Interviewer: The target is the flagellar assembly factor FliW from Brevibacillus fluminis: MGGGGSMLVQTPLFGEISIDREKVVTFQHGIPGFENEKQFVFLPMDDSLFTVMQSVTSSLHFIVVRPFQLFPDYDFEIPTSFVNQLEIKEPDEVVIYNIVVLHDDWKKSTVNMQAPIVINSRNGKGLQIVLNQYKIKQPLFPQSVQVKNG

The starting design is a 91-residue minibinder: NRDDRRLSQRYLYRIRDENRGRDIYFAVPPYRYIDDNGVERFDVEVVFDDDDLDVDVDTEIFREGNWVIIIVRLIVNGQPFTRRIRLYVPQ

Co-folded model of the target and the binder:
């Protein structure tokens, strides 16, 4: 291993990109349904609120959002067992993402609020947890929508 | 139907309507189609989270290498905004 240098990652949305190895987030047991996918990077989509959670070993990727930007009432305590597993010492180490499920009719797109991705930004450990009190299919836009073409 | 040719990439943005003191959210779903000459073309829709907006949209679309660049110029309730969107579409 070449230390803390760079690596090349093949991505469907950005082509081949160079990633700082220290930006890789490790999910020791993968993601539910994708248990063999253990390493991801989080790639901004320019100025968009969306971020790409990209596998470093395959073409698998998810669109994610910071949920508190969209849903200010979203509030939960991370269970102590997960705090210990992620080795979280301070609140400012915690980064939260939630997976967006994009629909062909984008107005019908949803955010999985039941299963946030919790990352310790200090050590690069990640875990997807389950919060049964929240919806799996929270509408991305709960209001009426307007469509314009240029 | 343009909806059948939408690309998976979508951009979500937030702008501040200073006159009304609120945030406005919009998405710019890109799509592709084949024109009457068999040439692949790209376009976008601009979709807002509120149907009570005074909106003008103008777009400029061109290719730079493996990227399709879309400039979206908006006037929302009299306030101008510009966003630059890149799609990775290798030749």
């Amino acid at each position: 291993m070449g230390g803390g240098g760079s690596m090349l990652v093949q991505t469907p949305l950005f082509g081949e990109i160079s990633i700082d190895r220290e930006k890789v987030v490790t999910f020791q047991h993968g993601i539910p349904g994708f248990e063999n996918e253990k390493q991801f990077v989080f790639l901004p989509m320019d100025d968009s609120l969306f971020t790409v959670m990209q596998s470093v070993t395959s073409s698998l990727h998810f669109i994610v959002v910071r949920p508190f930007q969209l849903f200010p009432d979203y509030d939960f305590e991370i269970p102590t067992s997960f705090v210990n597993q992620l080795e979280i010492k301070e609140p400012d180490e915690v980064v939260i993402y939630n997976i967006v499920v994009l629909h062909d009719d984008w107005k019908k797109s949803t955010v999985n609020m039941q299963a946030p991705i919790v990352i310790n930004s200090r050590n690069g450990k990640g875990l997807q947890i389950v919060l049964n009190q929240y919806k799996i299919k929270q509408p991305l836009f709960p209001q009426s929508v307007q469509v314009k073409n240029g | 139907n343009r909806d059948d040719r939408r690309l998976s990439q979508r951009y979500l943005y937030r702008i501040r309507d200073e006159n009304r003191g609120r945030d406005i959210y919009f998405a710019v779903p890109p799509y592709r189609y084949i024109d009457d000459n068999g040439v692949e073309r790209f376009d976008v829709e601009v979709v807002f989270d509120d149907d009570d907006l005074d909106v003008d949209v103008d777009t400029e679309i061109f290719r730079e290498g493996n990227w399709v660049i879309i400039i979206v110029r908006l006037i929302v309730n009299g306030q101008p905004f510009t966003r630059r969107i890149r799609l990775y579409v290798p030749q």

Where do they meet?

Designer: Binder strand 3 pairs with the target's backbone at Q146 and K148, while strand 1 sets L12 against the target's hydrophobic L49, F50, L70 and F141. Other contacts reach target W106, D46 and F14. All structures and binding outcomes here are computational estimates, and none has been measured.

Interviewer: What happens with D49F?

Designer: D49, in a binder loop, rests against target F141. The mutant ranks worse than the start. Phenylalanine keeps that contact and adds target P142, while binder E45 loses touch with target V147. These small shifts don't clearly explain the result.

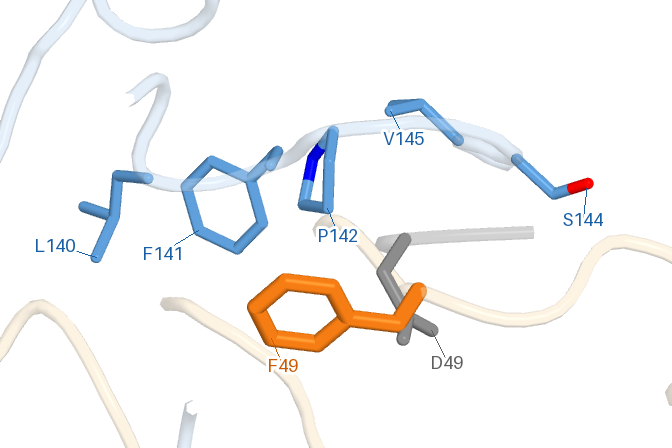
D49F beside target L140, F141 and P142, with the old side chain gray, the new one orange and target residues blue. These views use one predicted model apiece and draw its polar contacts as dashes; the description keeps to bonds found in a majority of the models.

Interviewer: And E45K together with L53F?

Designer: E45 on binder strand 3 touches target V147, and the backbone of binder loop residue L53 hydrogen-bonds to target Q146. The pair is predicted to be very damaging. No reliable pose emerges. Lysine may be unwelcome near the target's positive K148, but either edit could be responsible.

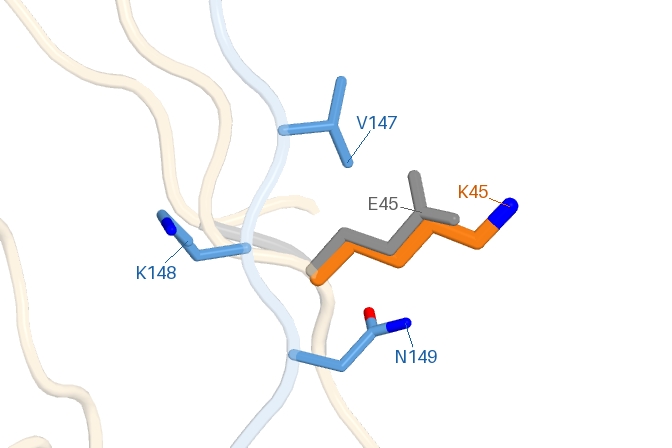
E45K near target V147, K148 and N149, with the mutant laid onto the earlier design's pose.

Interviewer: What about V47R with V55E?

Designer: V47 on binder strand 3 nestles among target W106, V145 and V147, and V55 on strand 4 lies against target K148. Predicted binding is sharply reduced, and the binder cannot be placed with confidence. Burying arginine among hydrophobic groups is plausibly costly, though its effect can't be separated from the glutamate's.

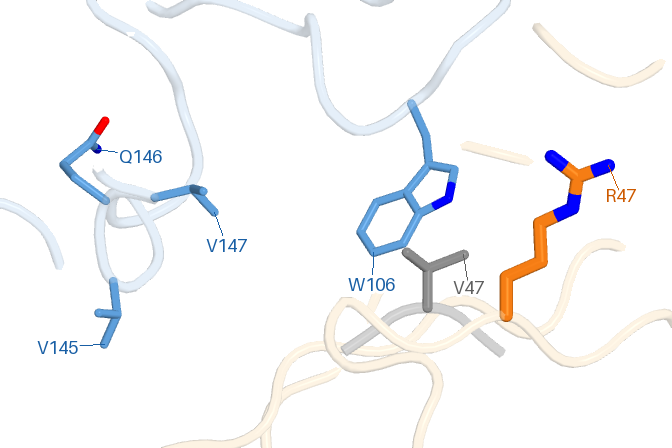
V47R among target W106, V145 and V147.

Interviewer: How does L12V fare?

Designer: Binder L12 contacts target L49, F50, L70 and F141, and its backbone hydrogen-bonds to target S48 and L49. The predicted effect is negative, and the pose becomes uncertain. Valine is shorter and branches closer to the backbone, so it probably fills this hydrophobic patch less well.

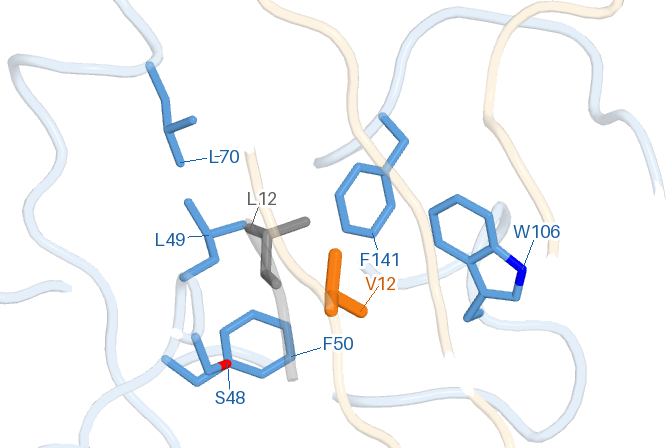
L12V with target S48, L49, F50, L70 and F141.

Interviewer: Suppose F48T is combined with R86K?

Designer: F48 on binder strand 3 pairs its backbone with target Q146 and leans on target K148. R86 on strand 6 forms a salt bridge with target D46. This mutant ranks far worse, with no dependable pose. Threonine offers less packing surface and lysine changes the charge's geometry, so either might contribute.

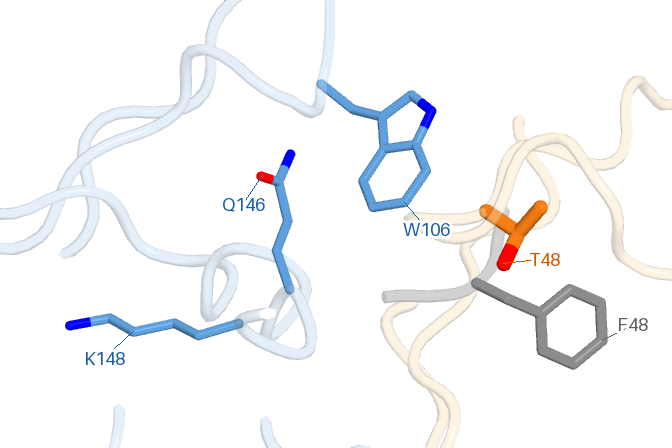
F48T near target W106, Q146 and K148.

Interviewer: And A27M with R86Y?

Designer: A27 on binder strand 2 touches target W106, and binder R86 has its bridge to target D46. Together the edits are predicted to be very harmful. The pose is too uncertain to read contacts from. Crowding by methionine or the rigid tyrosine ring is possible. The starting design remains the current lead.

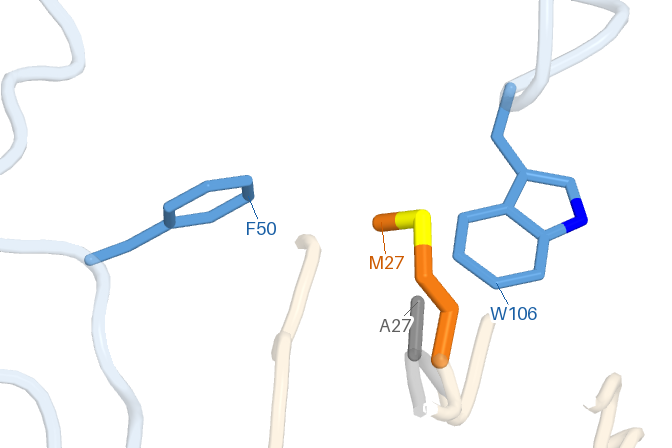
A27M beside target F50 and W106.

Interviewer: What does R10M do?

Designer: Binder loop residue R10 lies against target L102 and W106 and hydrogen-bonds to the backbone of target H103. Predicted binding is greatly improved, and this mutant becomes the current lead. Methionine contacts target F50, L102 and F141, suggesting that a flexible, uncharged chain suits this greasy pocket. Nearby, binder A27 moves from target W106 to F141, binder D49 moves from target F141 to P142, and binder E45 gains a hydrogen bond to target W106.

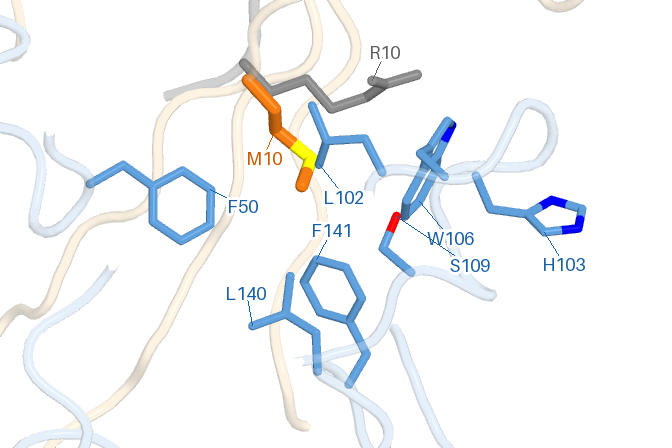
R10M among target F50, L102, H103, W106 and F141.

Interviewer: With M10 in place, what about D50E?

Designer: Binder loop residue D50 only grazes target S144 and Q146. The edit is predicted to be tolerated, with no gain, so it isn't kept. Glutamate merely brushes target V145, and probably neither acid contributes much at this edge.

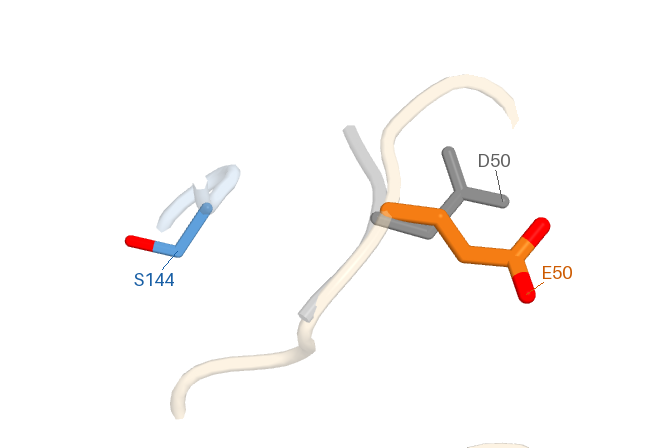
D50E near target S144.

Interviewer: How about R86H?

Designer: In the current lead, binder R86 holds target D46 through both a salt bridge and a backbone hydrogen bond. Predicted binding is essentially unchanged, and arginine stays. Histidine keeps the backbone bond, rests against D46 and makes its own hydrogen bond to it, which may compensate for the bridge. Binder D51 also loses its hydrogen bond to target S144.

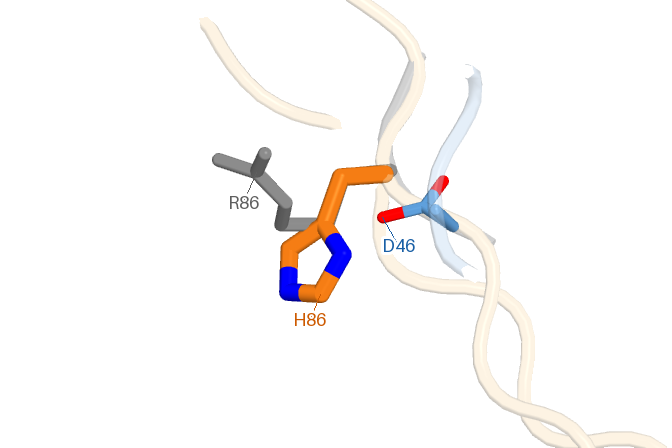
R86H beside target D46.

Interviewer: What comes of L53M plus Y88M?

Designer: Binder L53 has its backbone bond to target Q146, and Y88 on strand 6 covers target L13, F14 and G15. The predicted effect is strongly negative. M53 loses the bond, and M88 retains only F14. Binder D51 releases target S144, although M10 gains target W106. Both the reduced coverage and a loosened loop could matter.

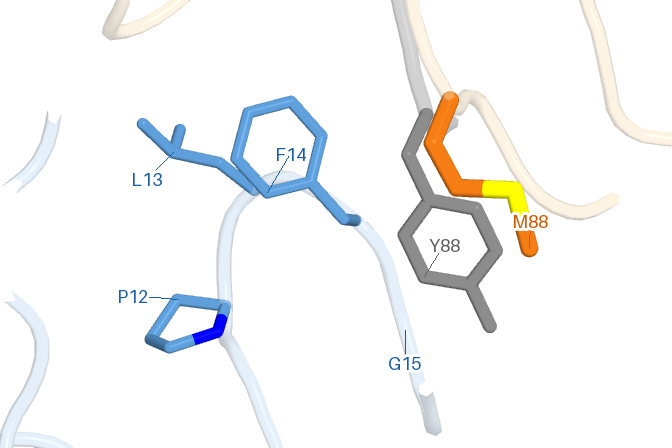
Y88M against target P12, L13, F14 and G15.

Interviewer: And Y11L?

Designer: Y11 on binder strand 1 sits against target M45 and S48. The mutant ranks far worse than the current lead. Leucine touches the same residues, and binder M10 adds target W106, so the contacts don't explain the drop. Perhaps a broad, flat ring fits this surface more closely.

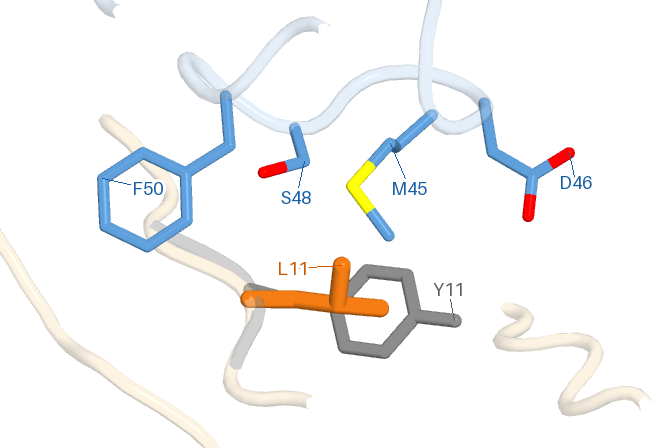
Y11L with target M45, D46, S48 and F50.

Interviewer: What does L53F do by itself?

Designer: Binder L53 bonds through its backbone to target Q146. The edit is predicted to be harmful. Phenylalanine hardly meets Q146, the bond disappears, and binder E45 loses target V147. Since the methionine mutant also lacks that bond, leucine may help position the loop's backbone.

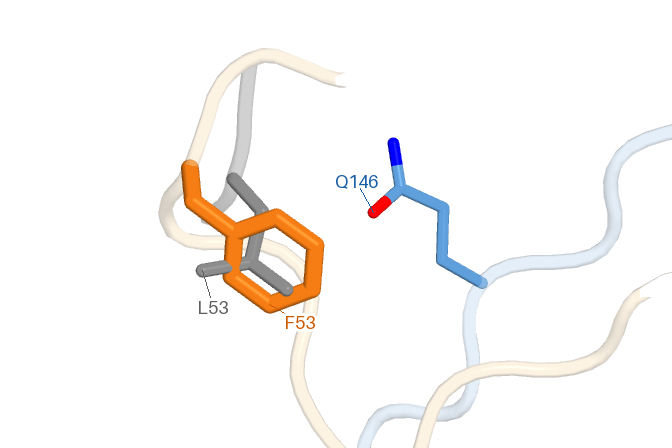
L53F beside target Q146.

Interviewer: And next door, D52P?

Designer: Binder loop residue D52 makes only glancing contact with target Q146. Predicted binding is reduced. Proline has no consistent target contact, and binder D51 and L53 lose their hydrogen bonds to target S144 and Q146. Binder D49 also slips from target P142 to F141. Proline's constrained backbone probably reshapes the loop and displaces its neighbours.

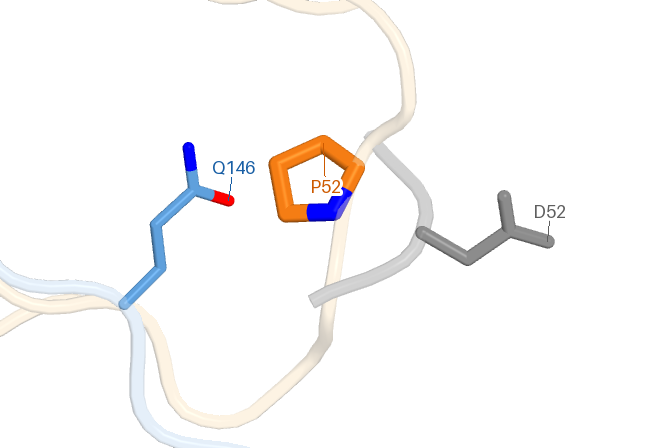
D52P near target Q146, with the old binder laid onto the new pose.

Interviewer: How does D49W compare?

Designer: In the current lead, binder D49 touches target P142. The edit is predicted to be advantageous and is carried forward with R10M. Tryptophan spans target L140, F141 and P142, and binder V47 gains target F141. The larger ring may cover hydrophobic surface that phenylalanine misses. However, D49F has arginine at binder position 10, so ring size isn't the only difference.

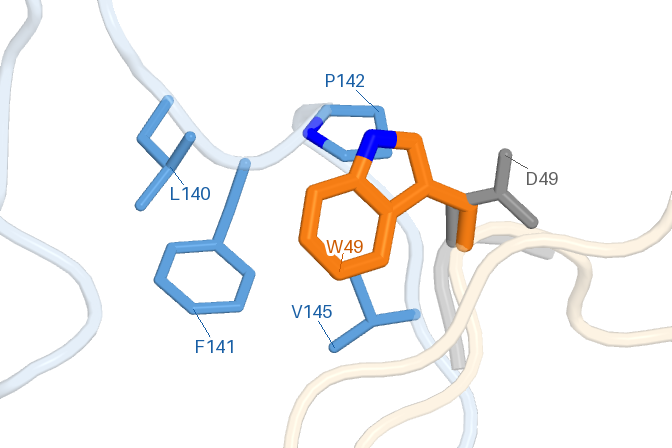
D49W against target L140, F141, P142 and V145.

Interviewer: What about E45L with T59I?

Designer: Binder E45 hydrogen-bonds to target W106 and touches V147, while T59 on binder strand 4 meets target G150. The mutant ranks better and becomes the current lead. L45 rests against W106, giving up the hydrogen bond and V147, and I59 still meets G150. Target D104 gains a salt bridge with binder R6 and hydrogen bonds with binder L7 and Y31. Nonpolar packing at W106 may help settle that region, but neither edit can take the credit alone.

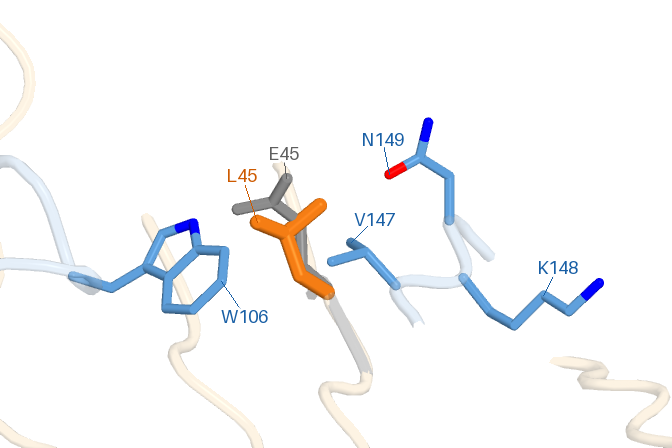
E45L beside target W106, V147, K148 and N149.

Interviewer: Which design is best overall?

Designer: The one carrying R10M, E45L, D49W and T59I. It ranks far better than the start, and its interface is predicted with confidence. Its sequence is: NRDDRRLSQMYLYRIRDENRGRDIYFAVPPYRYIDDNGVERFDVLVVFWDDDLDVDVDIEIFREGNWVIIIVRLIVNGQPFTRRIRLYVPQ

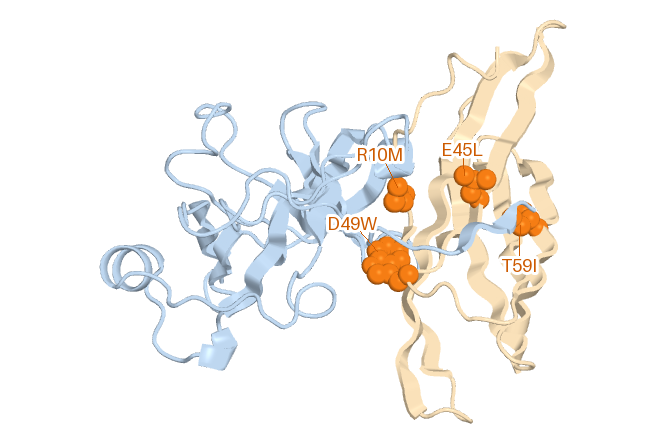
The whole final complex, with the target pale blue, the binder pale orange and side chains that differ from the start as orange spheres.

Interviewer: So what does this target want from a binder?

Designer: The predictions favor hydrophobic coverage around target F50, L102, W106 and F141. On the binder, that means methionine at 10, the clearest gain, along with tryptophan at 49 and leucine rather than valine at 12. Leucine at 45 and isoleucine at 59 are favored as a pair, and tyrosine is strongly preferred to leucine at 11. Keeping binder A27, V47, F48, V55 and Y88 looks prudent, although that evidence comes only from paired edits.

The favored design also preserves strand 3's backbone pairing with target Q146 and K148, and the bond from binder L53 to Q146. Polar positions can allow some latitude: binder 86 accepts arginine or histidine opposite target D46, and 50 accepts either acid. The predictions argue against proline at 52, phenylalanine at 53 and, more tentatively, positive charges at 45 or 47. Added hydrophobicity alone isn't enough, as D49F shows: a side chain seems to need both the chemistry and the shape of the patch it faces.